# Fitting a nanobody to a phage head-tail connector protein

How can a binder cover a patch of oily helical side chains while accommodating the histidine, acids and bases around it? That is the problem posed by this site on the phage gp6-like head-tail connector protein from Moraxellaceae. However plausible, the structures and binding effects here are computed, not measured.

Target: MSLVTLEEVKQHLRYDDDSNDTNLKIYIKAAESAVFRYTDEVHHAEPPEEFKLAVLVCVGFYDKYRNAESDAPVNGNFMPQPVQALLFPYRTPTAV

Starting nanobody: QVQLQESGGGLVQAGGSLRLSCAASGFTFSDNVDGWYRQAPGKEREFVAWITLGDVTIYADSVKGRFTISRDNAKNTVYLQMNSLKPEDTAVYYCARLAWDPSSSDLYWGQGTQVTVSS

The predicted pose of the binder on its target:
């Protein structure tokens, strides 16, 4: 399931050509994996709008990470702290 | 010392308009994702709008078409233009920032501004 389009990501990051498209597609897949791993599956059939924001922010972080000449965290295991804060309400159901 | 300071709240009649401002200070970088949440008495804080680095905007369904988020990077200020206000828009409105610092990334909140919409 794709939460964002490549064009939305490019607008978010202010890219105006296709030179980064291959990397951005990899980052989108990694970010979506991280968001879905982090959140309760009850939300996955109809994801809240904040999931879209979370993916955009994660992709931006991965893109900056690459530009800082560090290893990019493309395996879906890394999520920045502010994204975790955005998604916290969508974790673990309240105990009954 | 980082701060987010909301302003522009007040009392307005239904159908009216208000513009909220959120001035950011103490942040050392310009790449930020900014937004607005609101909390009515006895309810959980709810998402209203976000604006991203490249001005991608995201709105809650309840405000789409009535509210517009925008940003003035020169003033380090984000705005929420609220039109066609309804009594159910009554809440404390909080601005939020995903501060994007190479050494840390965090989510910050303002102290809130009251918006009251009378019928």

Numbering is sequential along each chain rather than by an antibody scheme. Substitutions are always in the binder, and each mutant is made from, and compared with, the best design so far.

Mutant 1. Problem: Asp31 in CDR1 forms a salt bridge with target Lys64, Val56 in CDR2 rests against target Gln11 and His12, and Leu98 in CDR3 meets target Val57 and Pro82. What do Asp31Ile, Val56Gln and Leu98Met do together? Solution: They are predicted to diminish binding and are dropped. No reliable pose emerges, so the loss cannot be traced to particular contacts.

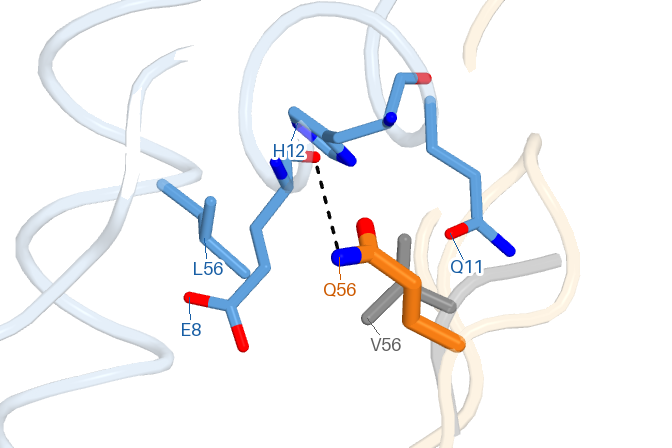
Val56Gln near target Glu8, Gln11, His12 and Leu56, with the old side chain gray, the new one orange and target residues blue. Only one of the repeated predictions is pictured each time, with dashes for its possible hydrogen bonds; the description keeps to bonds found in a majority of the models.

Mutant 2. Problem: Ser103 in CDR3 has no lasting target contact. How does Ser103Thr fare? Solution: Computed binding is about the same, and serine stays. Threonine finds no steady partner either. The bridge from binder Asp31 to target Lys64 disappears, suggesting that it contributes little.

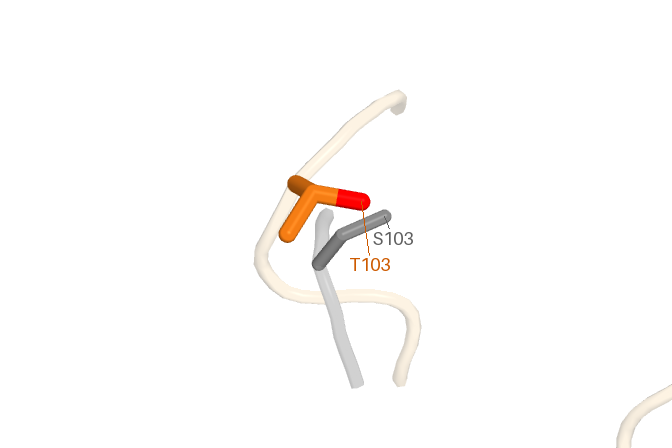
Ser103Thr, with no target residue near enough to draw.

Mutant 3. Problem: In CDR2, Leu53 lies against target His12 and makes a backbone hydrogen bond to target Arg14, while Gly54 bonds backbone to backbone with that histidine. Trp100 in CDR3 covers target Val57, Phe61 and Lys64. What follows from Leu53Gln, Gly54Gln and Trp100Asp? Solution: Predicted affinity decreases sharply, and the mutant is discarded. Its pose is uncertain. Replacing a broad ring with a charge beside nonpolar residues is probably costly, but either glutamine could also be responsible.

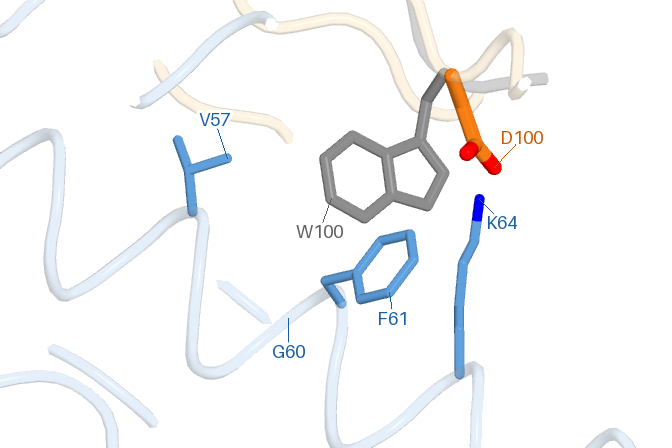
Trp100Asp laid onto the earlier design's pose, with target Val57, Gly60, Phe61 and Lys64.

Mutant 4. Problem: What does Gly54Asp do alone, where CDR2 meets the backbone of target His12? Solution: Computed binding goes down steeply, so glycine stays. The binder cannot be placed with confidence. This close approach may leave no room for a side chain, or require a bend that glycine adopts most easily.

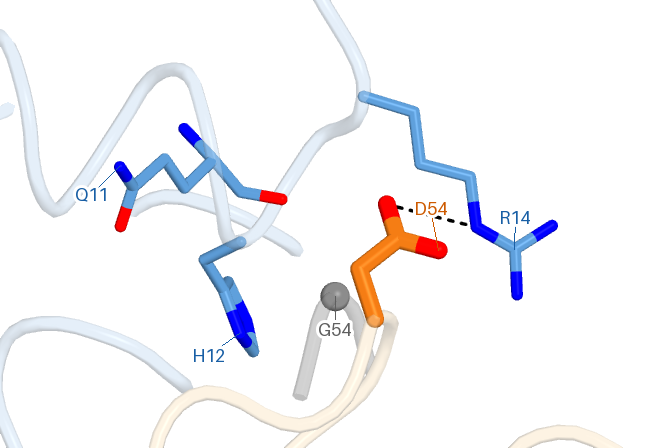
Gly54Asp with target Gln11, His12 and Arg14.

Mutant 5. Problem: Asp55 in CDR2 only grazes target Gln11. What is the effect of Asp55Gly? Solution: It is predicted to be harmless, though it is not adopted. Gly55 makes a backbone hydrogen bond to target Gln11, and binder Leu53 settles against target Arg14. Binder Thr52, Leu53 and Gly54 lose their hydrogen bonds to target His12 and Arg14, so gains and losses may cancel.

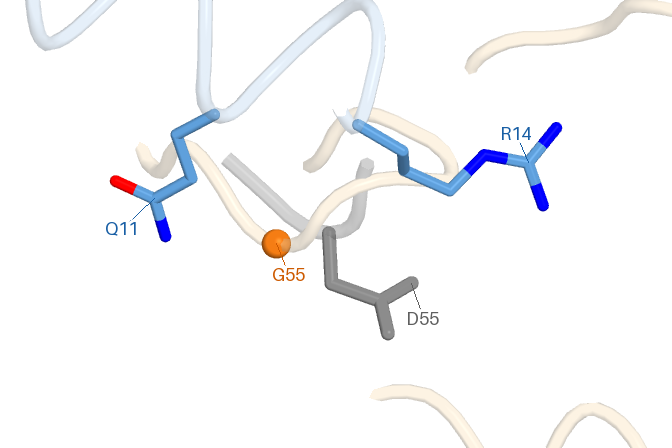
Asp55Gly with target Gln11 and Arg14.

Mutant 6. Problem: Leu98 in CDR3 sits on target Val57 and Pro82. What happens with its isomer, in Leu98Ile? Solution: The mutant is predicted to bind more tightly and becomes the best design so far. Isoleucine keeps both contacts and adds target Phe61, while binder Asp31 switches its salt bridge from target Lys64 to Arg14. Branching nearer the backbone probably suits this nonpolar surface.

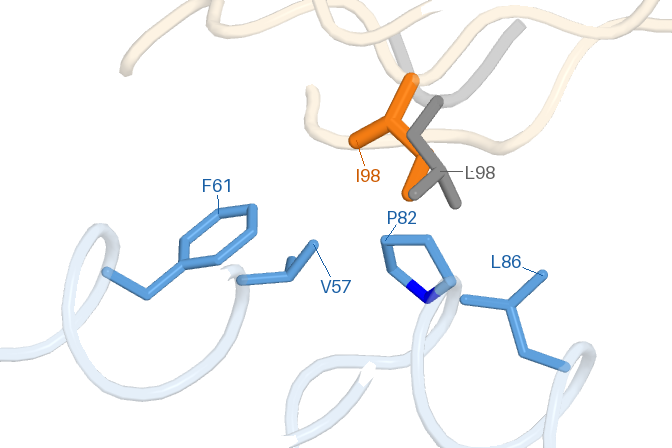
Leu98Ile with target Val57, Phe61, Pro82 and Leu86.

Mutant 7. Problem: Val33 in CDR1 brushes target His12 and Leu53. Ile98 contacts target Val57, Phe61 and Pro82, and Trp100 spans target Val57, Gly60, Phe61 and Lys64. What comes of Val33Phe, Ile98Leu and Trp100Tyr? Solution: Predicted affinity decreases, and none is kept. Phe33 presses on target His12 and Val57, and Tyr100 hydrogen-bonds to the backbone of target Gly60 and Phe61. However, Tyr100 leaves target Val57 and Leu98 retains only target Pro82, so poorer CDR3 packing may outweigh the gains.

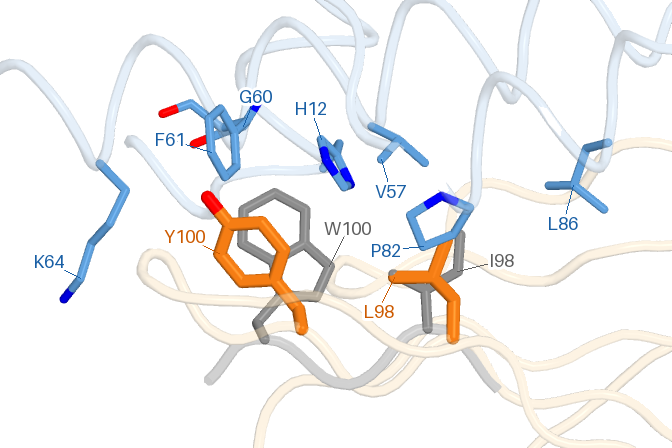
Trp100Tyr and Ile98Leu with target His12, Val57, Gly60, Phe61, Lys64, Pro82 and Leu86.

Mutant 8. Problem: Val33 skims target His12 and Leu53. In CDR3, Pro102 has no steady partner and Asp106 just reaches target Gln81 and Pro82. How do Val33Thr, Pro102Ala and Asp106Glu fare? Solution: Together they are predicted to boost binding, and all are carried forward. Their own contacts are light: Thr33 with target His12 and Val57, Ala102 with target Lys64, Tyr65 and Ala68, and Glu106 with target Pro82. Elsewhere, binder Leu107 gains target Leu86, binder Asp55 makes a backbone hydrogen bond to target Gln11, and binder Asp31 returns from target Arg14 to Lys64. Removing proline may let CDR3 settle, but no substitution can be credited alone.

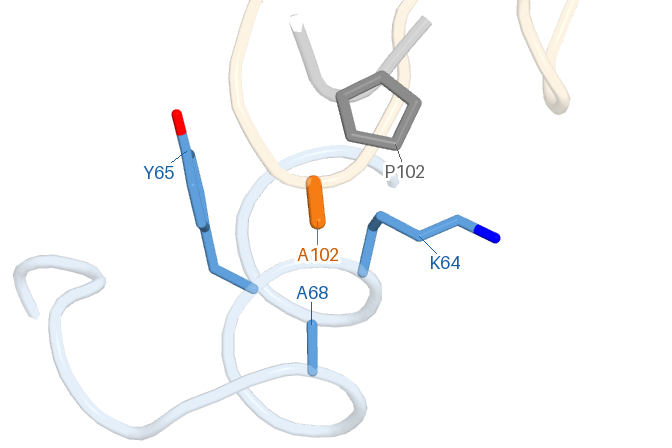
Pro102Ala with target Lys64, Tyr65 and Ala68.

Mutant 9. Problem: Ile98 now rests on target Val57 and Pro82. What does Ile98Trp do? Solution: It is predicted to be very harmful, and isoleucine stays. There is no dependable pose, but the double ring is probably too bulky for a space that accommodates leucine or isoleucine.

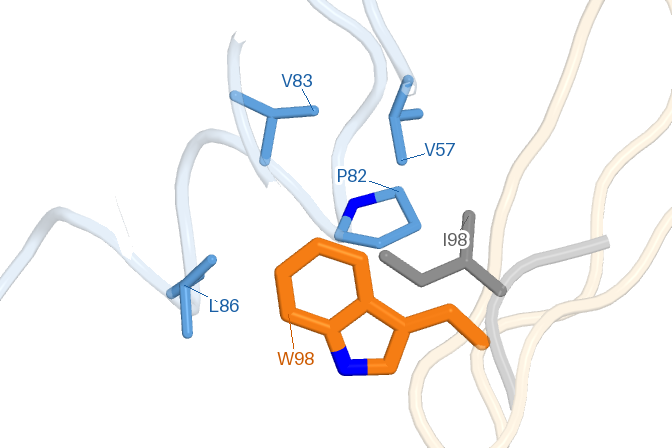
Ile98Trp with target Val57, Pro82, Val83 and Leu86.

Mutant 10. Problem: In CDR2, Trp50 covers target Leu53, and Ile58 lies along target Glu49, Lys52 and Leu53. Glu106 grazes target Pro82. What results from Trp50Asp, Ile58Tyr and Glu106Met? Solution: The mutant is predicted to bind far more weakly and is set aside. Its placement is unreliable. Aspartate plausibly strips the nonpolar cover from target Leu53 and tyrosine may crowd it, though the effects cannot be separated.

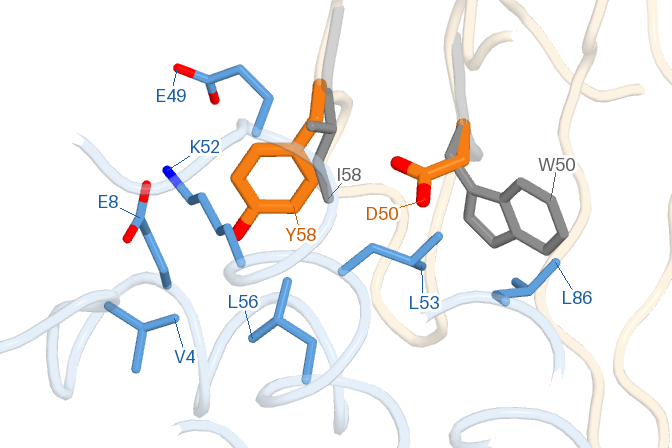
Ile58Tyr and Trp50Asp laid onto the earlier design's pose, with target residues including Glu49, Lys52, Leu53 and Leu86.

Mutant 11. Problem: Ile98 meets target Val57 and Pro82, Ala102 brushes target Lys64, Tyr65 and Ala68, and Ser103 skims that same tyrosine. What do Ile98Leu, Ala102Pro and Ser103Asp do? Solution: Computed binding goes down, and the set is dropped. Leu98 keeps both partners, but Pro102 and Asp103 have no lasting contact, and binder Leu107 loses target Pro82. The result agrees with the earlier preference for isoleucine, and a stiffer loop may contribute.

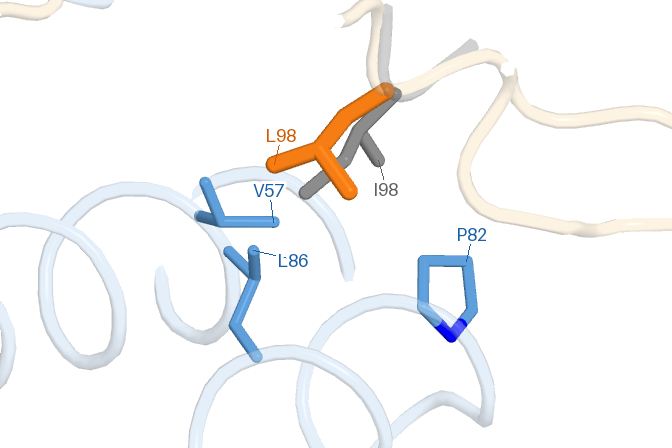
Ile98Leu with target Val57, Pro82 and Leu86.

Mutant 12. Problem: Thr33 lightly touches target His12 and Val57, Asp55 has a backbone hydrogen bond to target Gln11, and Ile98 contacts target Val57 and Pro82. What about Thr33Val, Asp55Gly and Ile98Leu? Solution: The combination is predicted to diminish binding and is not kept. Val33 meets target Leu53, Gly55 preserves the bond, and Leu98 trades target Val57 for Leu86. Binder Trp100 gains target Val57 and Pro82, but packing is lost between binder Tyr37 and target Glu50 and Leu86, and between binder Leu53 and target His12. Given the earlier single substitutions, Ile98Leu is a likelier cause than Asp55Gly; Thr33Val is untested alone.

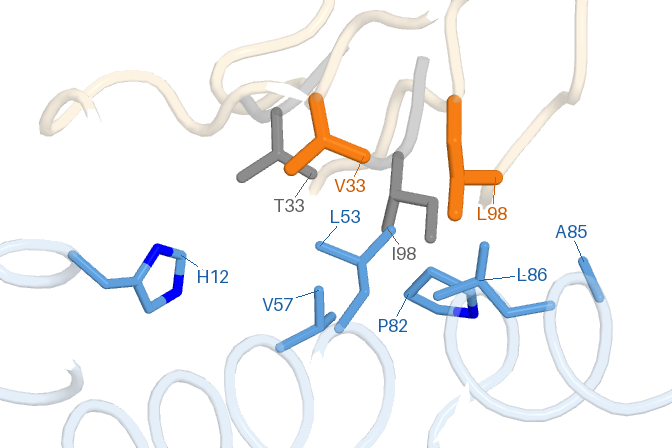
Ile98Leu and Thr33Val with target His12, Leu53, Val57, Pro82, Ala85 and Leu86.

Mutant 13. Problem: Binder Leu53 engages target His12 and Arg14, Val56 lies against target Gln11, His12 and Leu56, and Leu107 in CDR3 covers target Pro82 and Leu86. What follows from Leu53Ser, Val56Glu and Leu107Phe? Solution: Predicted affinity decreases greatly, and all are discarded. Ser53 scarcely reaches the old partners, Glu56 sits against target Glu8, and Phe107 keeps only target Pro82. Binder Tyr37 also loses its packing, and binder Asp55 its hydrogen bond. Repulsion between the glutamates probably compounds the loss of nonpolar contact.

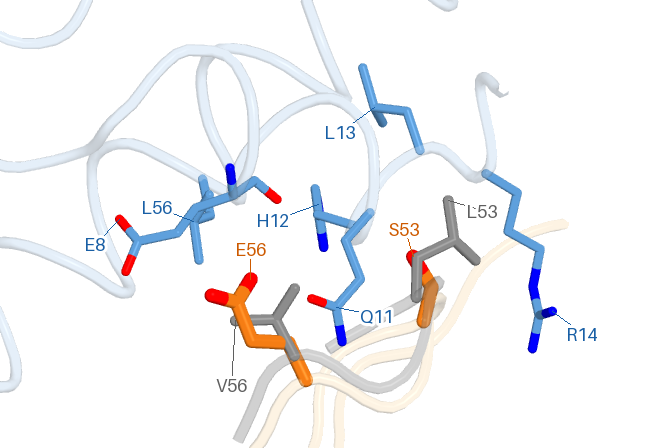
Val56Glu and Leu53Ser with target Glu8, Gln11, His12, Leu13, Arg14 and Leu56.

Mutant 14. Problem: Ser103 now brushes target Tyr65. What does Ser103Thr do in this setting? Solution: Predicted affinity holds about level, and serine remains. Threonine grazes target Phe61, and binder Trp100 gains a hydrogen bond to the backbone of target Gly60. The position seems too peripheral for an extra methyl group to matter.

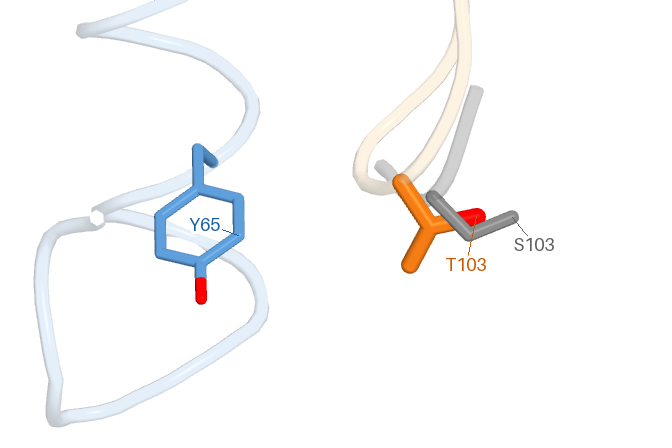
Ser103Thr with target Tyr65.

Mutant 15. Problem: Gly54 bonds to the backbone of target His12, Ile58 contacts target Glu49, Lys52 and Leu53, and Leu107 rests on target Pro82 and Leu86. How do Gly54Asn, Ile58Trp and Leu107Phe fare? Solution: Computed binding goes down sharply, and the mutant is dropped. No trustworthy pose is found. Each substitution adds bulk, though the Gly54Asp result suggests that losing glycine could be enough.

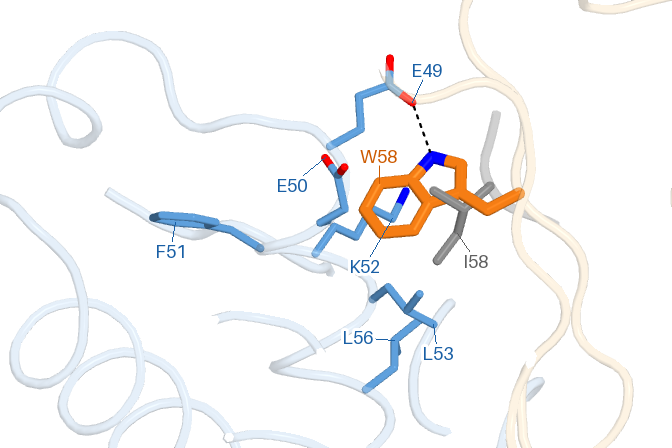
Ile58Trp with target Glu49, Glu50, Phe51, Lys52, Leu53 and Leu56.

Mutant 16. Problem: Ser30 in CDR1 hydrogen-bonds to target Lys64. What is the effect of Ser30Gly? Solution: It is predicted to be harmless but is not carried forward. Glycine makes no steady contact, and binder Leu53 slips off target His12. The lost hydrogen bond may be worth little because water can replace it.

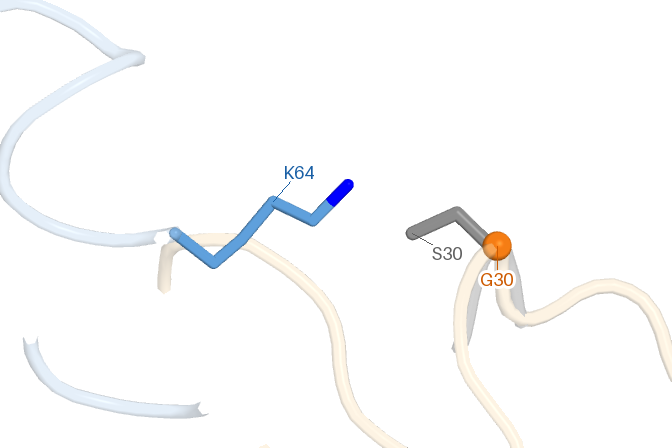
Ser30Gly with target Lys64.

Mutant 17. Problem: Ser105 in CDR3 leans on target Pro82. What does Ser105Ala do? Solution: Computed binding is essentially unchanged, so serine stays. Alanine makes the same contact, which suggests that the hydroxyl is dispensable.

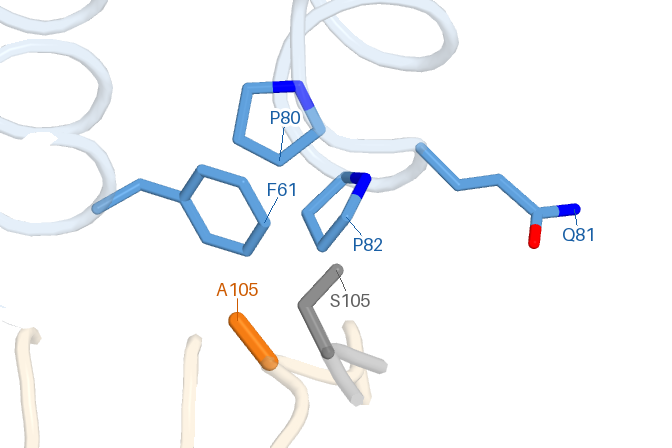
Ser105Ala with target Phe61, Pro80, Gln81 and Pro82.

Mutant 18. Problem: Gly54 pairs its backbone with that of target His12. What happens with Gly54Ser? Solution: The mutant is predicted to bind much more weakly, and glycine is retained. Ser54 merely grazes target Gln11. Binder Thr52 and Asp55 lose their hydrogen bonds, and binder Leu53 its packing against target His12. Since even a small neutral side chain disturbs the loop, crowding or backbone geometry is a likelier cause than charge.

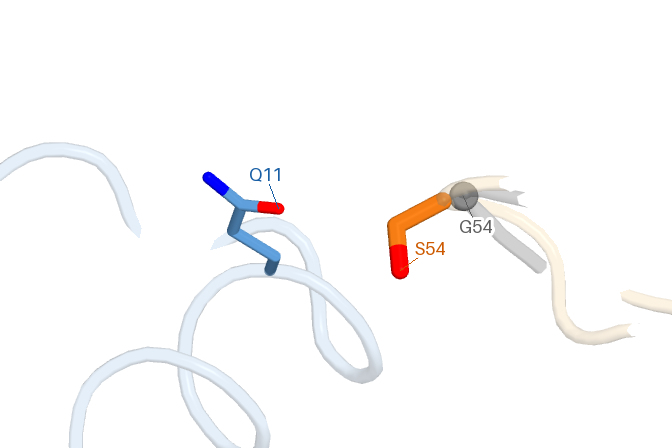
Gly54Ser, with the old binder laid onto the new pose beside target Gln11.

The best design overall is mutant 8, which carries Val33Thr, Leu98Ile, Pro102Ala and Asp106Glu. It is predicted to bind far more tightly than the starting nanobody, and its interface is modelled with moderate confidence.

Final nanobody: QVQLQESGGGLVQAGGSLRLSCAASGFTFSDNTDGWYRQAPGKEREFVAWITLGDVTIYADSVKGRFTISRDNAKNTVYLQMNSLKPEDTAVYYCARIAWDASSSELYWGQGTQVTVSS

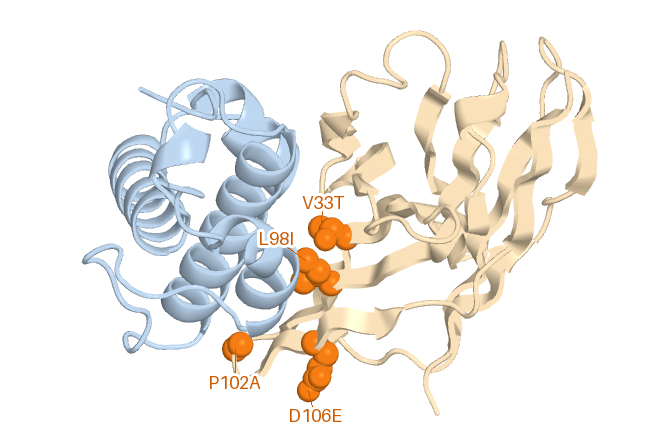
The final complex, with the target pale blue, the binder pale orange and the side chains that differ from the start as orange spheres.

What does this target want from a binder? The predictions favor closely fitted nonpolar side chains in CDR3: Ile98 on target Val57 and Pro82, Trp100 on target Phe61 and Lys64, and Leu107 on target Pro82 and Leu86. In CDR2 they favor Gly54 beside target His12, supported by Thr52, Leu53 and Val56 of the binder, with Trp50 and Ile58 covering target Leu53. Binder positions 54 and 98 have the clearest evidence. The others changed only in groups or, like Thr52, not at all, and binder Thr33, Ala102 and Glu106 are favored only as a set. Framework Tyr37, Phe47 and Trp109 add untested contacts around target Glu50 and Leu86.

Binder positions 30, 55, 103 and 105 accept the small residues tried singly there with little computed effect. The predictions argue against any side chain at binder position 54 and against leucine or, especially, tryptophan at 98. More tentatively, they disfavor acids at binder positions 50, 56 and 100, small or polar replacements at 53, and aromatic rings at 58 and 107.